Biochemist: The target is a DUF2383 domain-containing protein: MAIMGNDKTVIDLLNELIELEYEAIEAYEAAVGRVEESRDRARIQGFLGEHLRQVRELCALVRQLGGEPASASDLKQMLKRGKVVIVGLFGDRPVLEAMKVNEAESERLHERIAARPGLPDAVRLVLRKHLATEHRHHDWIVDRLDAGAGLLRL

The starting minibinder is: SEEEEAKALLARYERIADMGEAADDEEDYAEVKDALEDFLEDLQEFLEGDNSSVPPNILAVLKILLNIFQ

Predicted starting complex, target first:
């Protein structure tokens, strides 16, 4: 049975998103191990948990559509995690900047998929839920970065 | 010194990660894998030795790097 046409399928796009989410998870795991301020670390641990839930939900959608979810064990992903850990040696700010970049990449792909005509409503609703969560993450990260920038101003 | 050796290990890892980011074909991935395996062997030997003079934050990062690939 032909489920979809020749362009990128919903399954293929969800798997691209799963791969990006695994990259974000690696960055968050590195951030939890590096960030020294205990309240910030606790908040970042919460964000990590929310990204782990997002991946589980995306994998479930892929399976419901009859696909195979992307896996987490990619050499490039593991090497990237180590780079984020090393960046943390230079303070919490570079770690927060890396997390901000990862959130922006994930948000952009979620938005692009959610905007597709003909997307099943159940998929669109999950993606909108994830976008709301990522907006909260992004806002917190920006606020923390702005607080540090305010301390550096004359 | 042990601190200089630790920093050299960090720099070596960053070069390997850059190779991985640039990797495009099976030959590239094999080269990255070989370099990573050599690095992890040297890292494990370093961590098993006397590293008491290494700053704690650098030592912690080196330990995390080893754990990522186990």
């Amino acid at each position: 049975m032909a489920i979809m046409g020749n362009d990128k399928t919903v399954i293929d796009l969800l798997n691209e998103l799963i791969e990006l989410e695994y990259e974000a998870i690696e960055a968050y795991e590195a951030a939890v191990g590096r960030v020294e301020e205990s309240r910030d670390r606790a908040r970042i641990q919460g964000f990590l948990g929310e990204h782990l839930r997002q991946v589980r939900e995306l994998c479930a959608l892929v399976r419901q559509l009859g696909g195979e979810p992307a896996s987490a064990s990619d050499l490039k992903q593991m090497l990237k995690r180590g780079k984020v850990v090393i960046v943390g040696l230079f303070g919490d700010r570079p770690v927060l900047e890396a997390m901000k970049v990862n959130e922006a990449e994930s948000e952009r792909l979620h938005e692009r998929i959610a905007a597709r005509p003909g997307l099943p409503d159940a998929v669109r609703l999950v993606l909108r839920k994830h976008l709301a969560t990522e907006h909260r993450h992004h806002d917190w990260i920006v606020d923390r970065l702005d607080a540090g920038a305010g301390l550096l101003r004359l | 010194s042990e601190e200089e050796e630790a920093k050299a290990l960090l720099a070596r890892y960053e070069r390997i990660a850059d190779m991985g980011e640039a990797a495009d074909d099976e030959e590239d991935y094999a080269e990255v894998k070989d370099a990573l395996e050599d690095f992890l062997e040297d890292l494990q030997e370093f961590l098993e030795g006397d590293n008491s003079s290494v700053p704690p934050n650098i030592l912690a990062v080196l330990k995390i790097l080893l754990n990522i690939f186990q």

None of these binders has been made or assayed, so structures and outcomes alike are predictions.

The first round is V61L. The binder's V61, in helix 3, rests against the target's V85, I86 and L89. How would affinity compare with leucine there?

Structural biologist: It is predicted to be far lower, and no reliable binding arrangement emerges. The spot may be too snug for leucine's extra reach. The starting design remains the current lead, and only improvements carry forward.

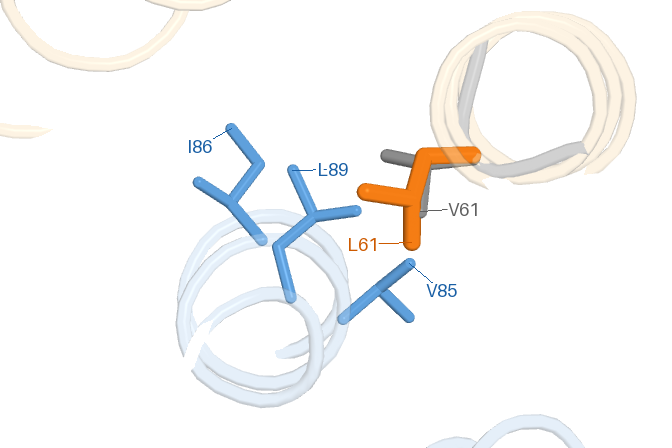
V61L overlaid on the earlier pose, with the old side chain gray, the new one orange, and target V85, I86 and L89 blue. In every panel, a dashed line is a polar contact in that particular model; a bond that most other predictions lack is treated as absent in the text.

Biochemist: The binder's L65, also in helix 3, lies against target G82 and I86. Does L65Y enhance binding?

Structural biologist: No, predicted binding falls sharply, and the complex becomes uncertain. Glycine lets a neighbouring helix come close, probably leaving little room for a tyrosine ring.

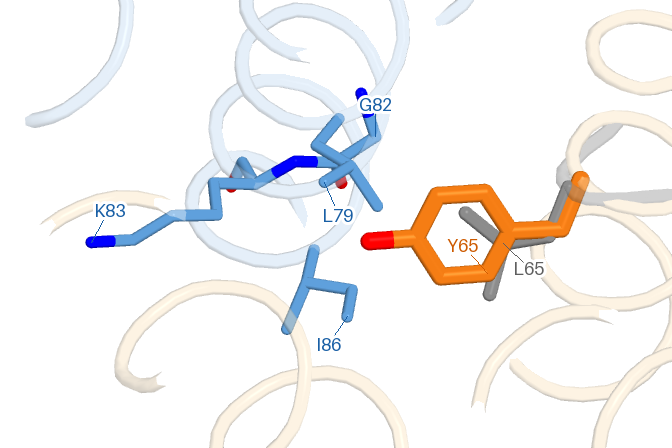
L65Y overlaid on the earlier pose, with target L79, G82, K83 and I86.

Biochemist: In that same helix, N57 touches target L89. Would you expect N57H, paired with L65M opposite target G82 and I86, to help?

Structural biologist: No, the pair is expected to hinder binding severely. There is no dependable structure, and I can't separate the two effects.

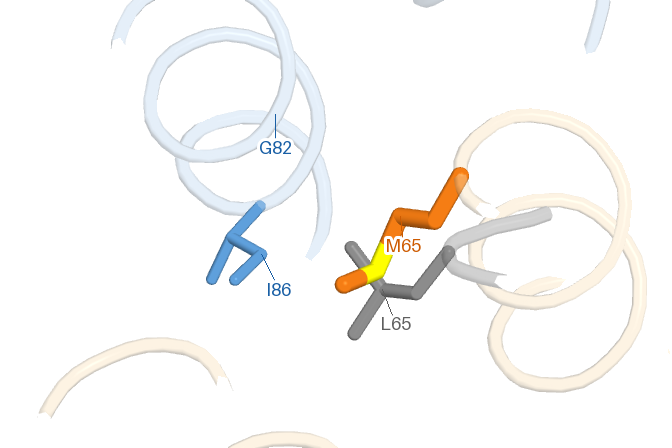
L65M with target G82 and I86.

Biochemist: L10, in binder helix 1, meets target I86. With L10N, is binding tightened or loosened?

Structural biologist: Loosened, by the look of the prediction, with no clear docking position. A polar amide is presumably a poor replacement for leucine against a greasy isoleucine.

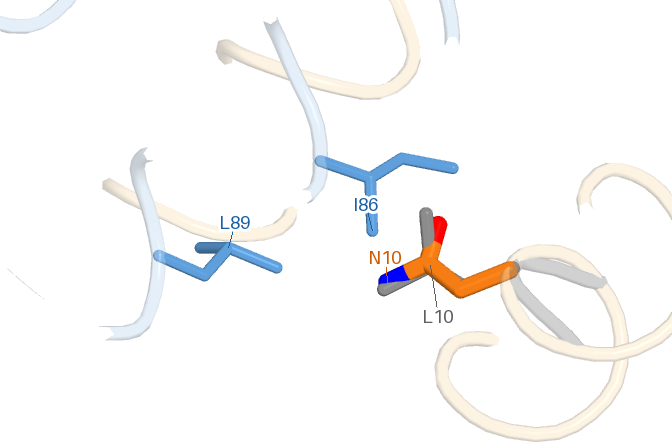
L10N overlaid on the earlier pose, with target I86 and L89.

Biochemist: The binder's Y29, in helix 2, leans on target K76, while I58 in helix 3 grazes target L89. How would Y29F with I58F change the interaction?

Structural biologist: Hardly at all, as modelled. Both contacts persist, suggesting that the hydroxyl is dispensable and the added ring finds little to hold. Neither change is kept.

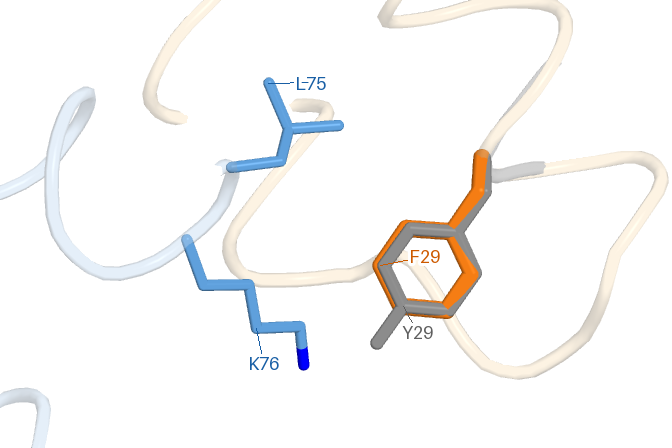
Y29F with target L75 and K76, the old binder overlaid on the new pose.

Biochemist: A17, in binder helix 1, nestles against target L79 and K83. Imagine the current lead with only A17R. How would affinity compare?

Structural biologist: Computed affinity is much lower, and the binder can't be placed reliably. Arginine probably crowds the site and brings positive charge near the target's lysine.

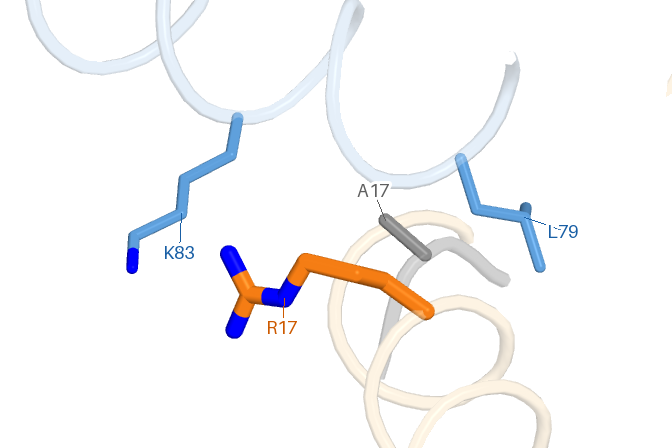
A17R with target L79 and K83.

Biochemist: Does A17S, at that same contact, enhance binding?

Structural biologist: No, predicted binding is essentially unaltered, so alanine stays. Serine only brushes target L79 and K83, and binder L36 loses its packing against L79. Serine seems small enough to be tolerated.

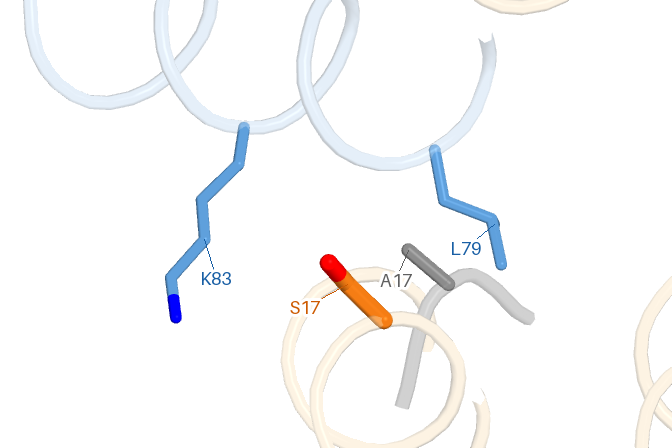
A17S with target L79 and K83.

Biochemist: Y13, in binder helix 1, hydrogen-bonds to the backbone of target L79 and contacts L79, G82, K83 and I86. Would you expect Y13D, together with A17L a turn away, to help?

Structural biologist: No, the prediction is much weaker binding, with no trustworthy complex. Losing the ring, introducing a charge or crowding the alanine site could each contribute.

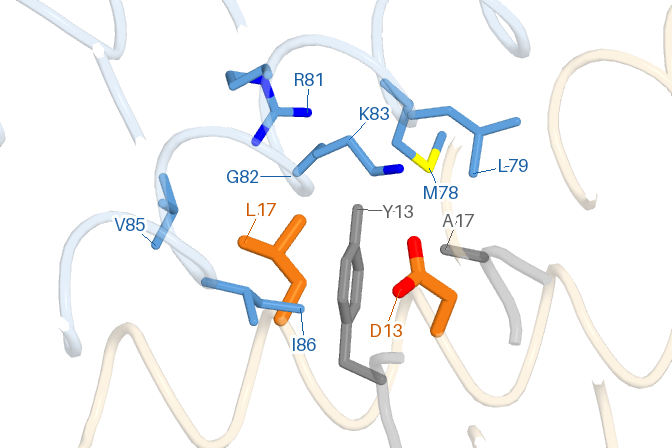
Y13D and A17L with target residues including L79, G82, K83 and I86.

Biochemist: The next round pairs Q44E with I58K. Binder Q44, in helix 2, has no lasting target contact, and I58 skims target L89. Tighter or looser?

Structural biologist: Seemingly neither, in the prediction. E44 stays out of contact and K58 still skims target L89, so both probably lie outside the core interface. Neither carries forward.

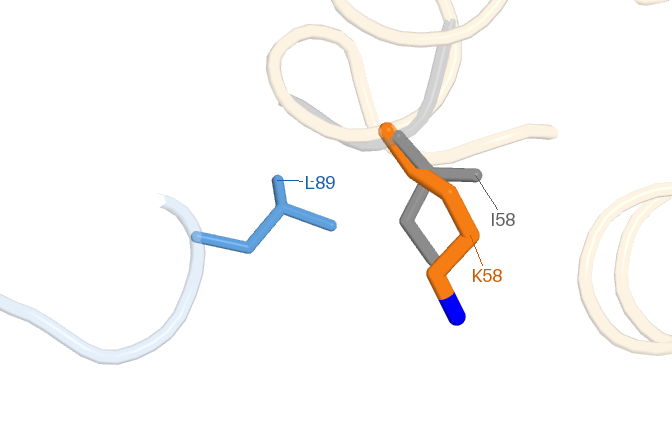
I58K with target L89, the old binder overlaid on the new pose.

Biochemist: Back to binder L65, against target G82 and I86. How would L65W change the interaction?

Structural biologist: It is predicted to weaken it greatly. No convincing arrangement appears, and tryptophan, like tyrosine, may simply be too bulky.

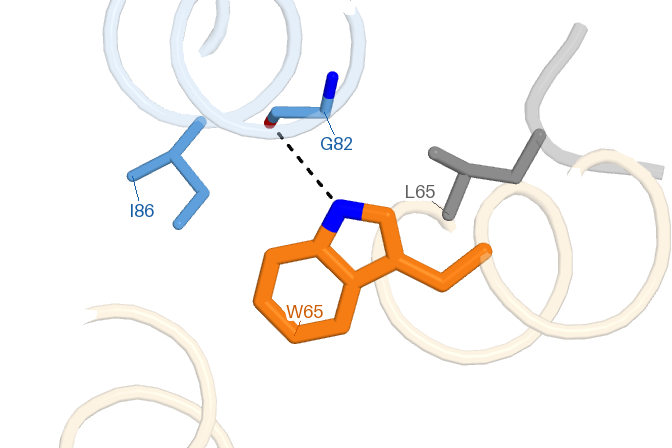
L65W with target G82 and I86.

Biochemist: Imagine only Y13R, replacing the binder's ring that spans target L79, G82, K83 and I86. How would affinity compare?

Structural biologist: Far lower, as computed, with the binding geometry unresolved. Both variants that put a charge here fare badly, suggesting that this largely nonpolar patch prefers tyrosine's flat, neutral ring.

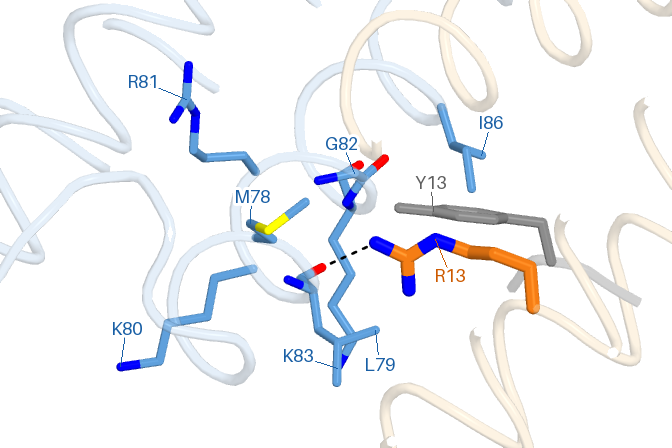
Y13R with target residues including L79, G82, K83 and I86.

Biochemist: Does L65F, again replacing the leucine facing target G82 and I86, enhance binding?

Structural biologist: No, it reduces predicted binding, though less drastically than tyrosine or tryptophan. Its contacts are uncertain, but even this smaller ring seems to fit less well than leucine.

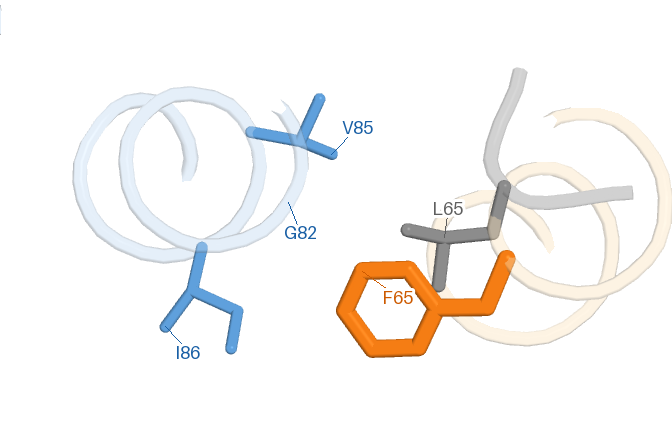
L65F with target G82, V85 and I86.

Biochemist: In binder helix 3, V61 meets target V85, I86 and L89, and I64 meets target V85. Would you expect V61M with I64M to help?

Structural biologist: No, they are expected to hinder binding, and no well-defined complex results. Extra length at 61 would fit the V61L result, but either methionine could be responsible.

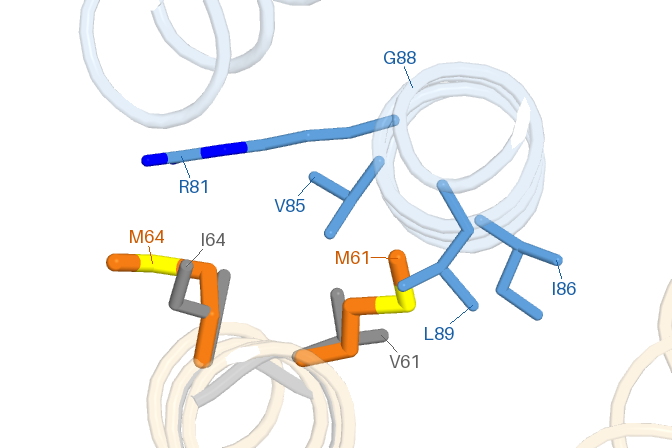
V61M and I64M overlaid on the earlier pose, with target residues including V85, I86 and L89.

Biochemist: A23, in a binder loop, hydrogen-bonds through its backbone to target K76. Does A23F tighten or loosen binding?

Structural biologist: Neither, going by the prediction. F23 makes only glancing contact with K76, without the hydrogen bond, while binder Y29 gains contact with target L75. These may cancel out, and the change is dropped.

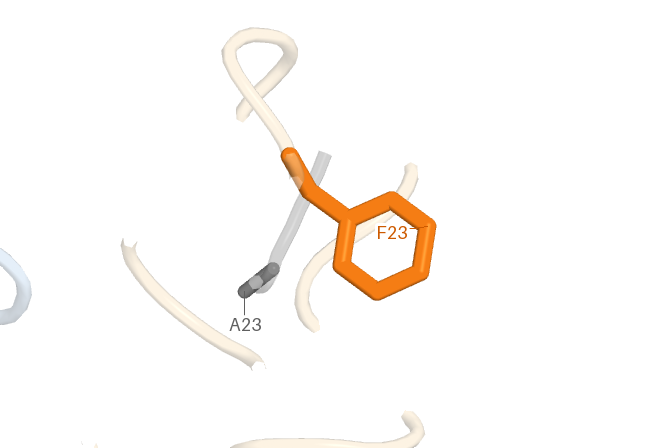
A23F, with no target residue near enough to draw.

Biochemist: F69, near the end of binder helix 3, sits against target M78 and L79. How would F69H change the interaction?

Structural biologist: It is predicted to strengthen it, so F69H enters the current lead. Histidine keeps the same partners, while binder L36 eases off target L79. A smaller, more polar ring might suit a helix end, but the contacts don't explain the gain.

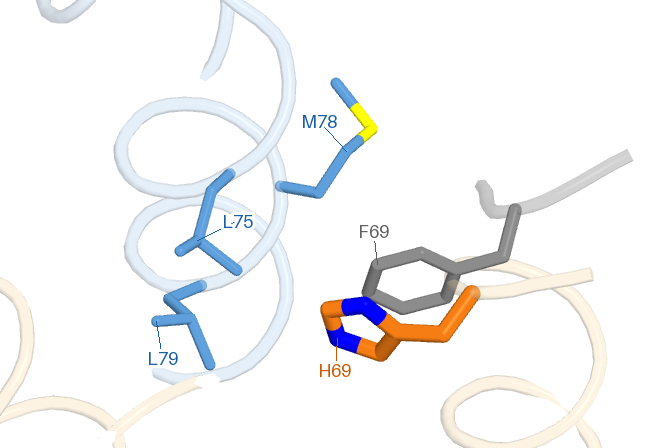
F69H with target L75, M78 and L79.

Biochemist: L36, in binder helix 2, now only grazes target L75 and L79. Imagine adding L36F. How would affinity compare with the current lead?

Structural biologist: Predicted affinity is higher, and L36F is kept. The ring settles against both leucines, and binder I16 gains contact with target L79. Binder A23 loses its hydrogen bond to target K76, and binder V32 its packing against target L75. Filling a hydrophobic gap apparently outweighs those losses.

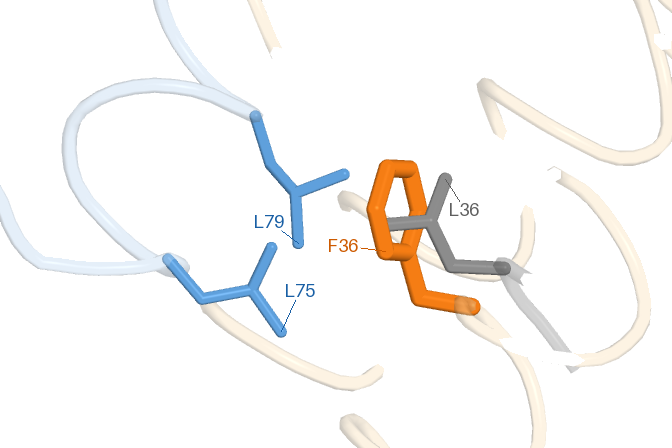
L36F with target L75 and L79.

Biochemist: I68, in binder helix 3, rests on target M78 and R81. Does I68K enhance binding?

Structural biologist: No, it reduces modelled binding, so isoleucine stays. Lysine forms a salt bridge with target E26 but sits near the target's positive R81, and binder H69 loses its packing against target L79. Repulsion and lost nonpolar contact probably cost more than the bridge returns.

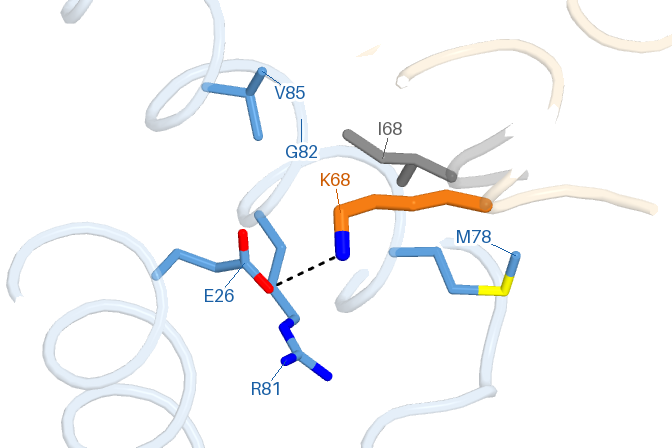
I68K with target residues including E26, M78 and R81.

Biochemist: V32, in binder helix 2, now scarcely reaches target L75 and L79. Would you expect V32I to help?

Structural biologist: No, predicted binding seems unaffected, and valine stays. Isoleucine touches them just as lightly, so an extra carbon is probably too little to close the distance.

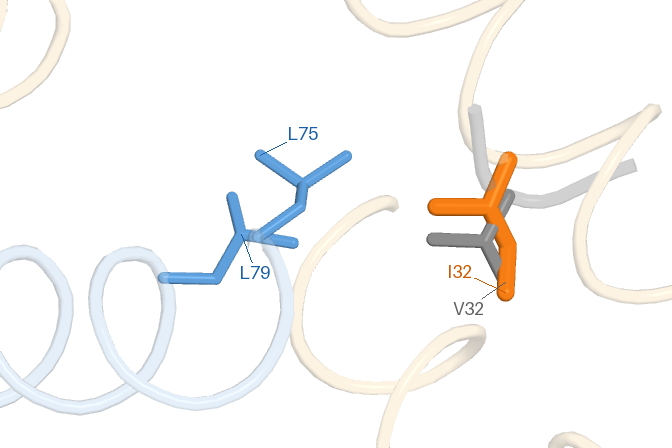
V32I with target L75 and L79.

Biochemist: In binder helix 1, E14 contacts target I86 and G20 brushes target K76. With E14M and G20M, is binding tightened or loosened?

Structural biologist: Tightened, according to the prediction, and both join the current lead. M14 lies against target K83 and I86, while M20 reaches target L75, K76 and L79. Flexible methionines can cover both hydrophobic residues and lysine's hydrocarbon stem, which may explain the gain, though neither can be credited alone.

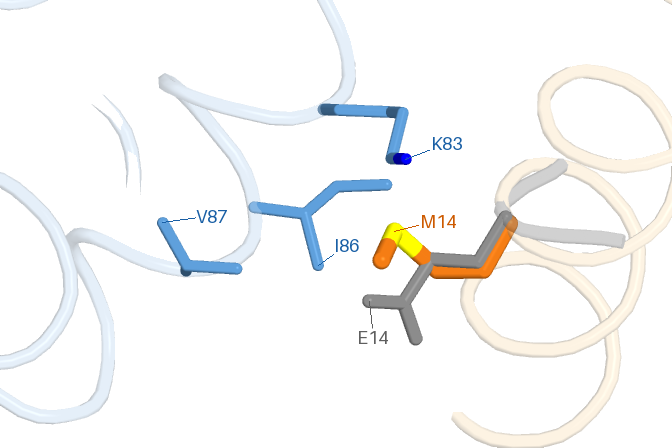
E14M with target K83, I86 and V87.

Biochemist: Which design comes out best overall?

Structural biologist: The one carrying E14M, G20M, L36F and F69H, with a confidently modelled interface and far better predicted binding than the start: SEEEEAKALLARYMRIADMMEAADDEEDYAEVKDAFEDFLEDLQEFLEGDNSSVPPNILAVLKILLNIHQ

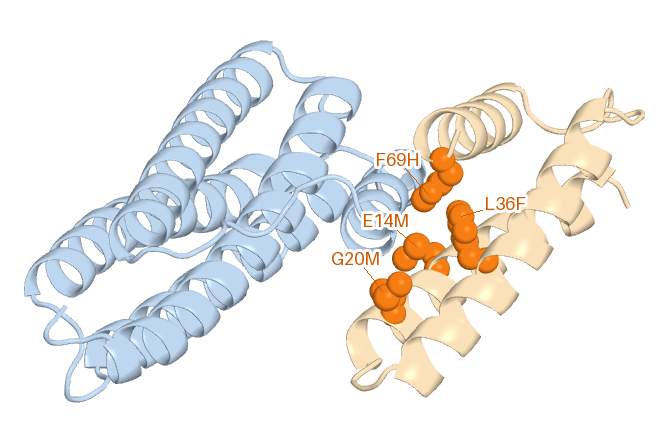
The final complex, with the target pale blue, the binder pale orange and side chains that differ from the start as orange spheres.

Biochemist: So what does this target want from a binder?

Structural biologist: The predictions favor close, mostly nonpolar coverage of the target's helical stretch from L75 to L89. Around target G82, V85, I86 and L89, they favor keeping the binder's aliphatic L10, V61, I64 and L65, along with Y13, whose hydrogen bond goes to the backbone of target M78 in the final design. Binder position 17 should stay small, beside the salt bridge from D18 to target K83.

Toward target L75 and L79 there appears to be room for more bulk, supplied by the binder's F36 and M20, the latter favored in combination with M14. Near target M78, the predictions prefer isoleucine at binder position 68 and histidine at 69. They argue against aromatic rings at 65, longer side chains at 61, a polar amide at 10, and charges at 13, 17 or 68, even when a salt bridge is on offer.